# Shaping a minibinder against a DUF985 protein

The target is a DUF985 domain-containing protein from Hyphomicrobiales.

Target sequence: MPAQTWDDIAPDMALADVAAKLRLHQHGDGHFENSETAGQRLVLLGAGDLLAWQRQNAATTWTWVAGAALALSVSADGHDAQAFHLNNGDDTVAVDIGVWHTCETLGRWSLIAITCPATGQPETEYATPDWYPVPRRATDS

The starting design is a helical minibinder of 64 residues: SYELEMLEEDREMLEDELLKLSAEIRRARRAGDKKAVREVSEDIDMTDDIHIETQREIRRLKAQ

Predicted complex (target, then binder):
């Protein structure tokens, strides 16, 4: 994609205008994402959007692009979680194969690029709906 | 410096608050409470503005 696409994305834009400008499609009632991925996904999370806890059979790299900070939580063992806040320029976090992760925006919206260096389409496993990232001590009782 | 340390603490508190507001707006939407969605959204906007300004000040001090 042209580098100028990101230069036109201001933090005070409405979420709907960002989605339209980048030709993103809403996933159900939740976040927006692009439908044409060549190893890169663009994800636009609005306030209150939370990706279900998930893991994939391929590694991914998460890069903050624009908007508010993103809280990305990861758990390798499914019990303890570590959070990262991606909020600046080239902030990037690698999520290894099989690592549970979730994310949400810390503001009005966040635009994130997710790249997968492996070719093909990774399989995604979702956690059960009653599993959440915050209460580490109580999760496996 | 003391000033930078205080701003970093403020940033962390603001990020904690924004996480709480994110959970609040999710709950309000699930309940169909449109008044609460609007009120929490305004709180998010206001808190996010302060957070952006705090981050700008941190970056300014680090550039000195």
């Amino acid at each position: 994609m042209p580098a100028q696409t990101w230069d036109d994305i201001a933090p005070d834009m409405a979420l709907a205008d960002v989605a339209a400008k980048l030709r993103l499609h809403q996933h159900g009632d939740g976040h927006f994402e692009n439908s044409e991925t060549a190893g890169q996904r663009l994800v636009l999370l609005g306030a209150g959007d939370l990706l279900a806890w998930q893991r994939q059979n391929a590694a991914t790299t998460w890069t903050w692009v624009a908007g508010a900070a993103l809280a990305l939580s990861v758990s390798a063992d499914g019990h303890d979680a570590q959070a990262f806040h991606l909020n600046n320029g080239d902030d990037t976090v690698a999520v290894d194969i099989g690592v549970w992760h979730t994310c949400e925006t810390l503001g009005r919206w966040s635009l994130i690029a997710i790249t997968c260096p492996a070719t093909g389409q990774p399989e995604t496993e979702y956690a059960t709906p009653d599993w959440y990232p915050v209460p580490r001590r109580a999760t496996d009782s | 410096s003391y000033e930078l340390e205080m701003l970093e603490e403020d940033r962390e508190m603001l990020e904690d608050e924004l996480l709480k507001l994110s959970a609040e707006i999710r709950r309000a939407r699930r309940a169909g409470d449109k008044k609460a969605v609007r009120e929490v959204s305004e709180d998010i906007d206001m808190t996010d503005d302060i957070h952006i300004e705090t981050q700008r000040e941190i970056r300014r001090l680090k550039a000195q």

The site on the target combines strand residues H85 and E104 with loops carrying A47, G48, L106, G107 and R108. All structures and effects on binding described here come from computation, not measurement. Mutated positions always belong to the binder, and each design is compared with the working design, the best so far.

## Design 1

D45 rests against target R108, and Q55 grazes target N87. What follows from D to S at position 45 and Q to R at position 55?

Prediction: The modelled interface improves, and both mutations are kept. S45 still meets R108, while R55 packs against N87 and hydrogen-bonds to the target backbone at G67 and N87. Arginine's reach may help, though its effect is not isolated.

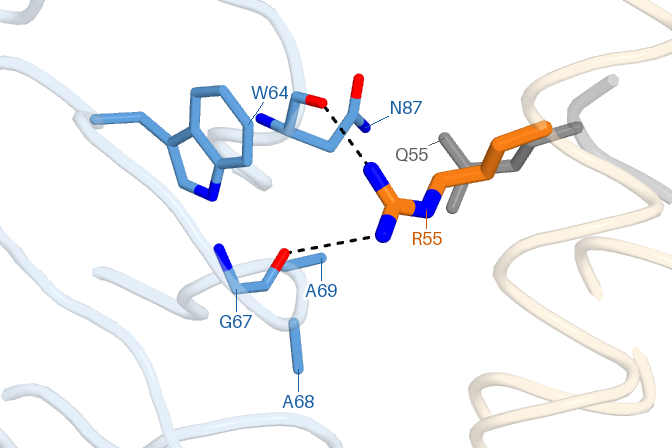
Q to R at position 55, old side chain gray and new orange, with target W64, G67, A68, A69 and N87 in blue. Each close-up shows one of several predicted models, with close polar atoms joined by dashes; a bond that most other predictions lack is treated as absent in the text.

## Design 2

L18 lies against target L106, and binder D49 forms a salt bridge with target R108. What about L to Y at position 18 and D to K at position 49?

Prediction: The pair is predicted to impair binding severely and is dropped. No reliable pose emerges, but lysine could repel R108, and tyrosine may crowd L106.

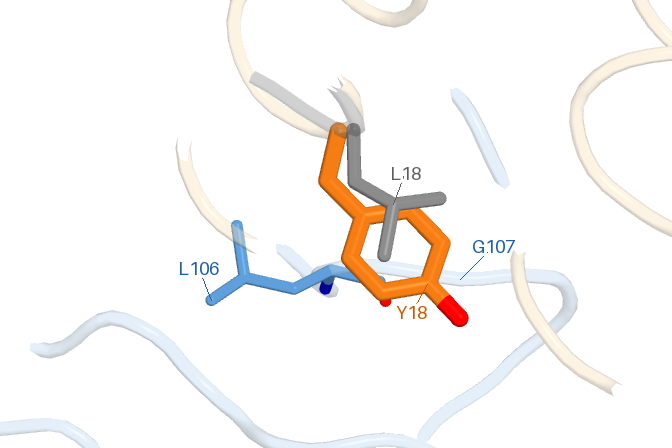
L to Y at position 18, overlaid on the earlier pose, with target L106 and G107.

## Design 3

I25 skims target A47 and G48, while I44 contacts target A47, G107 and R108. How do I to L at position 25 and I to K at position 44 fare?

Prediction: The modelled interface deteriorates sharply, so the working design stands. The binder cannot be placed with confidence. Lysine's positive charge near R108 is a plausible cause.

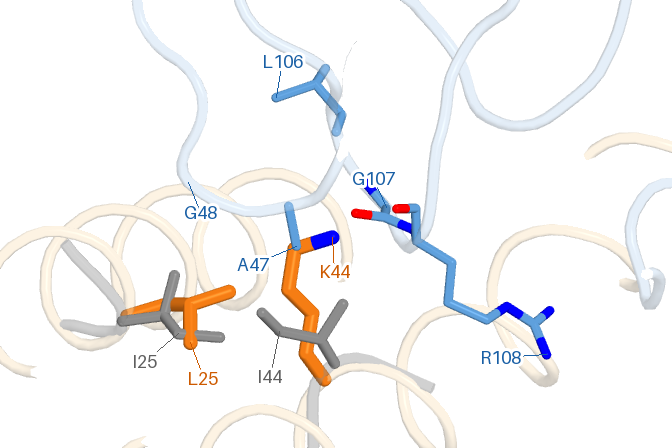
I to K at position 44 and I to L at position 25, overlaid on the earlier pose, near target A47, G48 and R108.

## Design 4

L19 sits against target E104 and L106, and I44 against target A47, G107 and R108. What comes of L to G at position 19 and I to L at position 44?

Prediction: The modelled interface holds about level, and neither mutation is kept. L44 retains the same partners, while G19 only brushes L106. Gains elsewhere, including a salt bridge from binder R29 to target D49, may offset the lost packing.

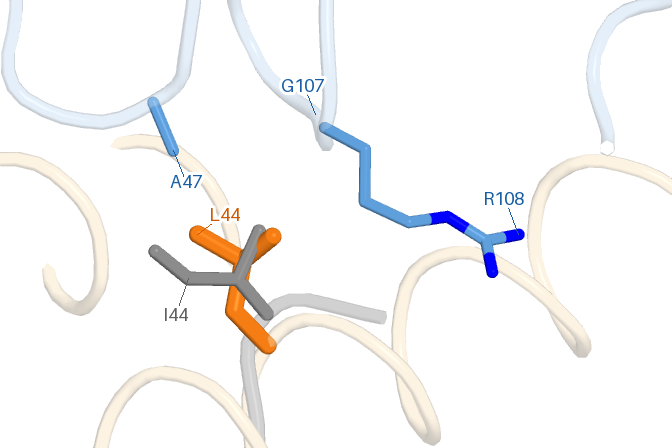
I to L at position 44, with target A47, G107 and R108.

## Design 5

L19 contacts target E104 and L106, while H51 just reaches target A69 and L106. What happens with L to M at position 19 and H to Y at position 51?

Prediction: These mutations are predicted to impair binding greatly and are discarded. Without a dependable pose, contacts cannot explain why.

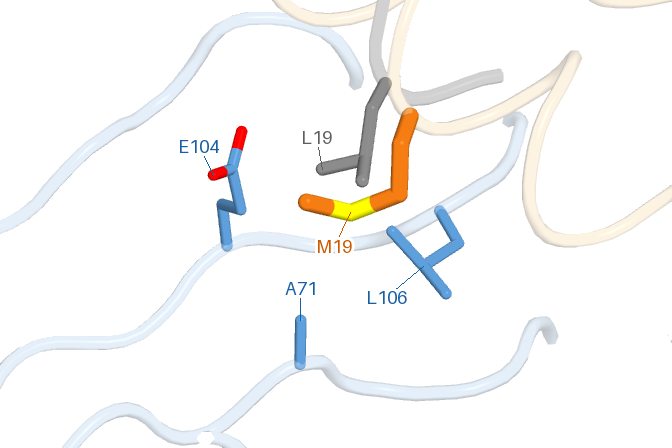
L to M at position 19, with target A71, E104 and L106.

## Design 6

E15 hydrogen-bonds to target H85 and packs against it and L106; R59 grazes target N88. What do E to N at position 15 and R to S at position 59 do?

Prediction: The modelled interface deteriorates badly, and neither is retained. The pose is uncertain, but the shorter, neutral asparagine may fail to engage H85.

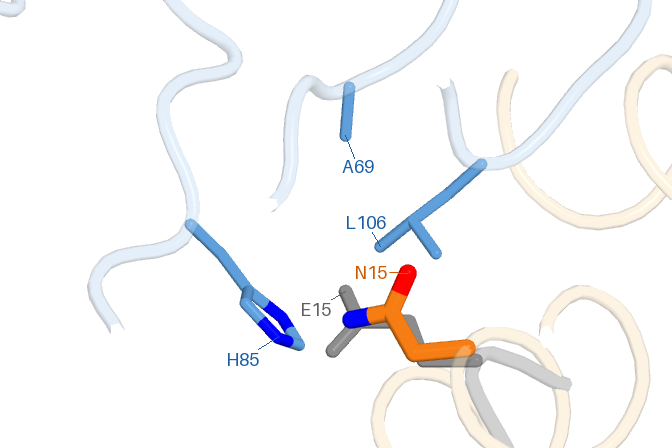
E to N at position 15, overlaid on the earlier pose, with target A69, H85 and L106.

## Design 7

S22 hydrogen-bonds to target E104, and I52 leans on target P11. What about S to Q at position 22 and I to L at position 52?

Prediction: Together they are predicted to improve binding, and both join the working design. L52 stays against P11. Q22 contacts target A47, T105 and L106 and hydrogen-bonds to the backbone of G48 and G107. Its longer side chain and amide probably help bridge these loops.

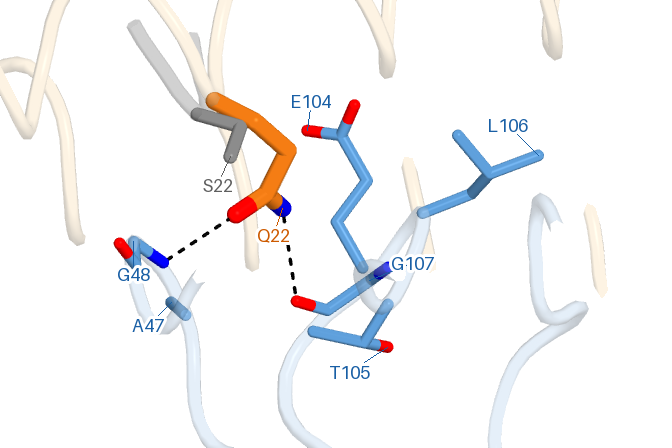
S to Q at position 22, with target A47, G48 and E104 through G107.

## Design 8

Q22 bonds to the target backbone at G48 and G107, as R55 does at G67 and N87. What follows from Q to A at position 22 and R to N at position 55?

Prediction: The modelled interface deteriorates, so Q22 and R55 stay. A22 only skims target G48 and E104, and N55 hardly reaches N87. Losing the backbone hydrogen bonds is the likely cost.

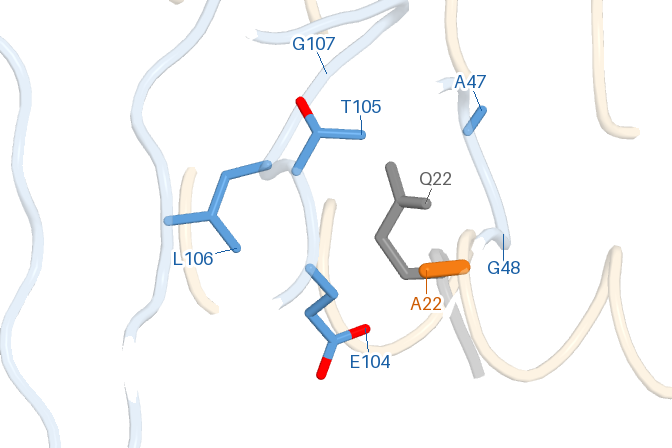
Q to A at position 22, with target A47, G48 and E104 through G107.

## Design 9

E15 engages target H85 and L106, while H51 brushes target A69. How do E to L at position 15 and H to W at position 51 fare?

Prediction: They are predicted to impair binding strongly and are set aside. W51 packs against target A68, A69 and N87, but L15 merely grazes A69 and L106. The added packing apparently cannot replace the lost hydrogen bond to H85.

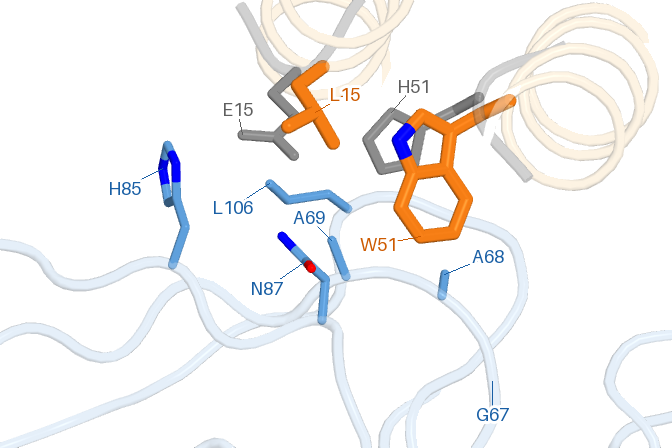
E to L at position 15 and H to W at position 51, near target A68, A69, H85, N87 and L106.

## Design 10

R26 forms a salt bridge with target E104, bonds to the G48 backbone and touches L50; R59 now hydrogen-bonds to target N88. What comes of R to Y at position 26 and R to N at position 59?

Prediction: The modelled interface deteriorates steeply, and both arginines remain. No trustworthy pose results. Tyrosine cannot pair with E104's charge, which may explain the decline.

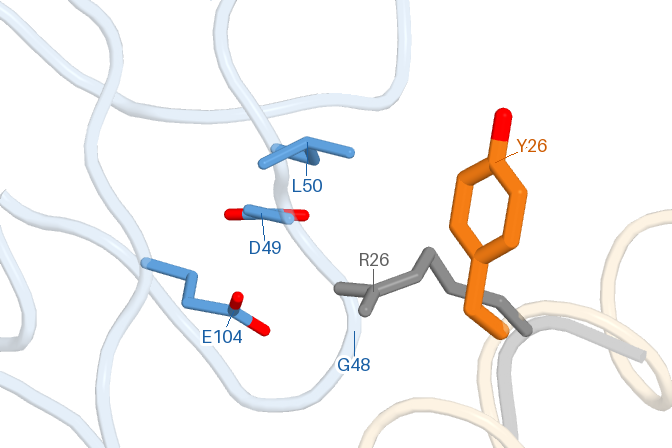
R to Y at position 26, overlaid on the earlier pose, with target G48, D49, L50 and E104.

## Design 11

E15 bonds to target H85, and L52 rests on target P11. What happens with E to S at position 15 and L to E at position 52?

Prediction: This pair is predicted to impair binding severely and is dropped. The binder's placement is unresolved. Serine may fall short of H85, and a charged glutamate may suit nonpolar P11 poorly.

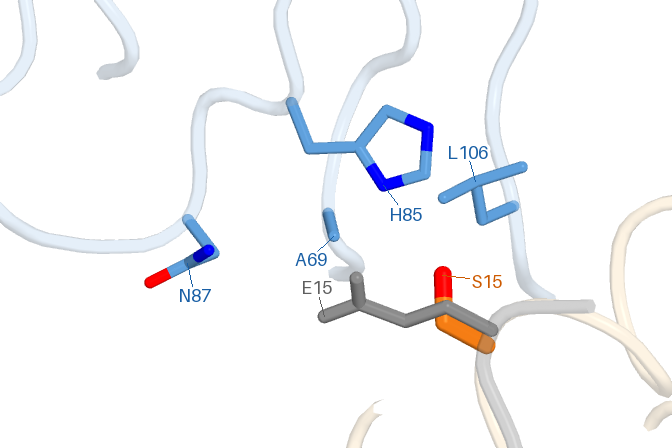
E to S at position 15, overlaid on the earlier pose, with target A69, H85, N87 and L106.

## Design 12

I25 lightly touches target A47 and G48, as H51 does target A69. What do I to L at position 25 and H to S at position 51 do?

Prediction: The modelled interface improves, and both carry forward. L25 packs against A47, S51 makes no lasting target contact, and binder E15 gains a hydrogen bond to target N87. Leucine's shape or serine's small size could be responsible. Design 3 also had L25, which points to K44 as its problem.

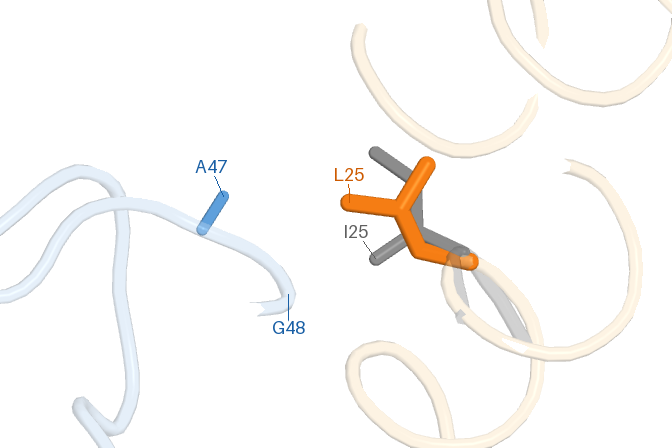
I to L at position 25, with target A47 and G48.

## Design 13

Q22 now bonds to the target backbone at G48, T105 and G107, and I44 lies against G107. What about Q to N at position 22 and I to V at position 44?

Prediction: The mutations are predicted to impair binding and are not kept. V44 touches target G107 and R108. N22 bonds to target G48, T105 and E104 but no longer G107, suggesting that the shorter amide spans the loops less well.

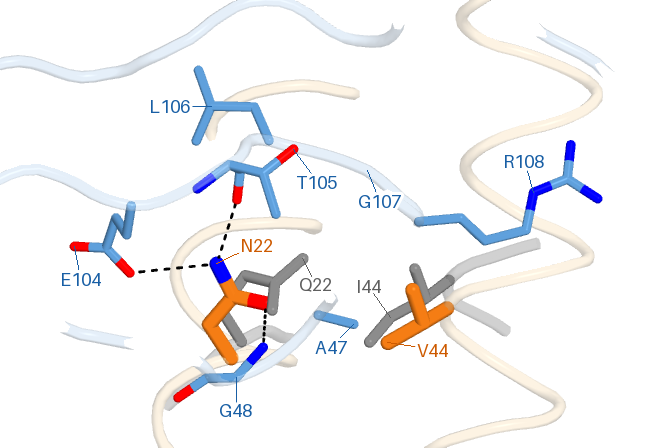
Q to N at position 22 and I to V at position 44, near target G48, E104, T105, G107 and R108.

## Design 14

L19 packs against target E104 and L106, and I44 against target G107. What follows from L to A at position 19 and I to V at position 44?

Prediction: The modelled interface deteriorates greatly, leaving the working design unchanged. V44 still meets G107, A19 scarcely reaches L106, and binder Q22 loses its bond to target T105. Glycine at 19 was tolerated in design 4, so lost bulk there is an incomplete explanation; valine or the changed surroundings may matter.

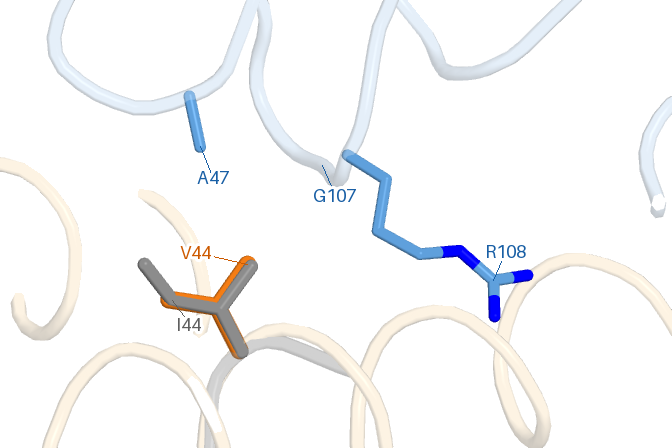
I to V at position 44, with target A47, G107 and R108.

## Design 15

Q22 bonds to the target's backbone, while D48 contacts target G107 and holds R108 by a salt bridge and a backbone hydrogen bond. How do Q to I at position 22 and D to E at position 48 fare?

Prediction: They are predicted to impair binding heavily and are discarded. No convincing pose appears. Isoleucine's side chain cannot hydrogen-bond, and glutamate may carry its charge too far out.

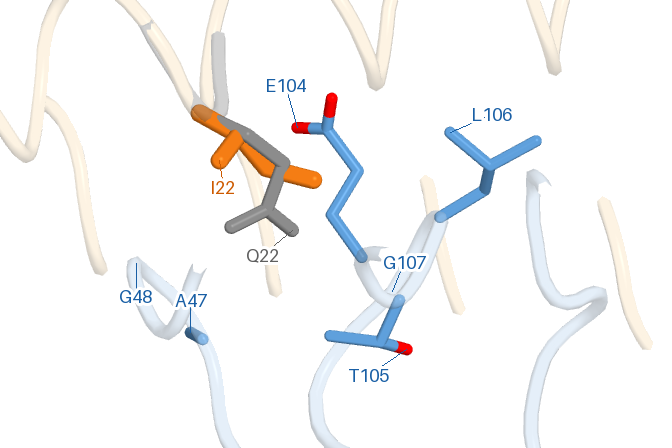
Q to I at position 22, overlaid on the earlier pose, near target G48, T105 and G107.

## Design 16

L18 touches target L106, and Q22 bonds to target G48, T105 and G107. What comes of L to W at position 18 and Q to T at position 22?

Prediction: The modelled interface deteriorates sharply, and neither is adopted. Although the pose is doubtful, tryptophan may be too bulky and threonine too short.

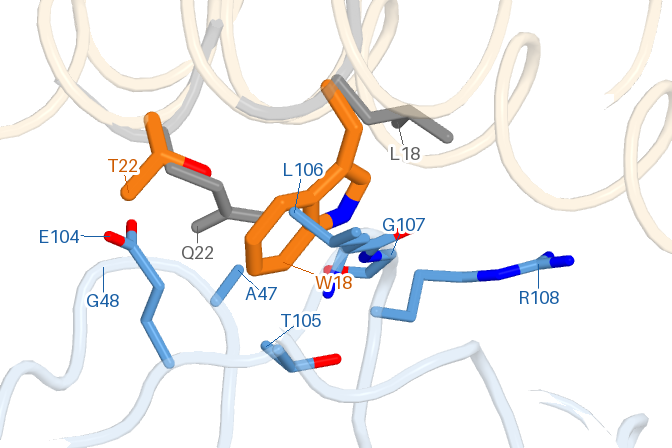
Q to T at position 22 and L to W at position 18, overlaid on the earlier pose, near target G48, T105, L106 and G107.

## What this target wants

Design 12 is the best overall, with a modelled interface far better than the starting one. It carries Q22, L25, S45, S51, L52 and R55.

Final sequence: SYELEMLEEDREMLEDELLKLQAELRRARRAGDKKAVREVSEDISMTDDISLETRREIRRLKAQ

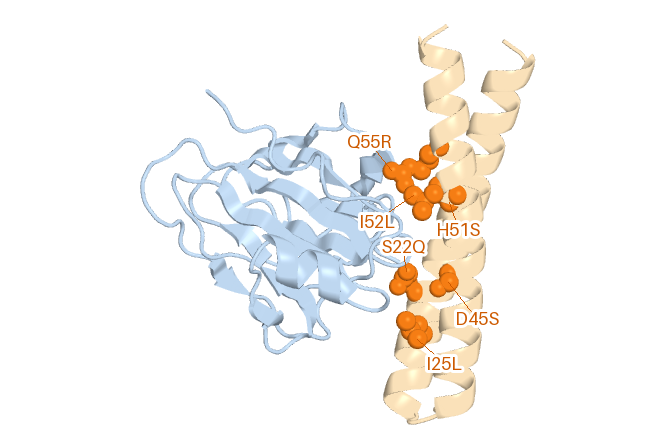
The final complex, target pale blue and binder pale orange, with side chains that differ from the start as orange spheres.

Because mutations came in pairs, preferences at single positions are inferences. On the binder's first helix, the predictions favor long polar side chains: glutamate at 15 for target H85 and N87, glutamine at 22 for the target backbone at G48, T105 and G107, and arginine at 26 for target E104. Leucines at 18, 19 and 25 supply packing around target L106 and A47.

On the second helix, they favor aspartates at 48 and 49 beside target R108, isoleucine or leucine at 44 and 52 against target G107 and P11, and arginine at 55 for the target backbone at G67 and N87. They argue against lysine near target R108, large aromatics at 18 or 51, and shorter or nonpolar replacements for binder E15 and Q22.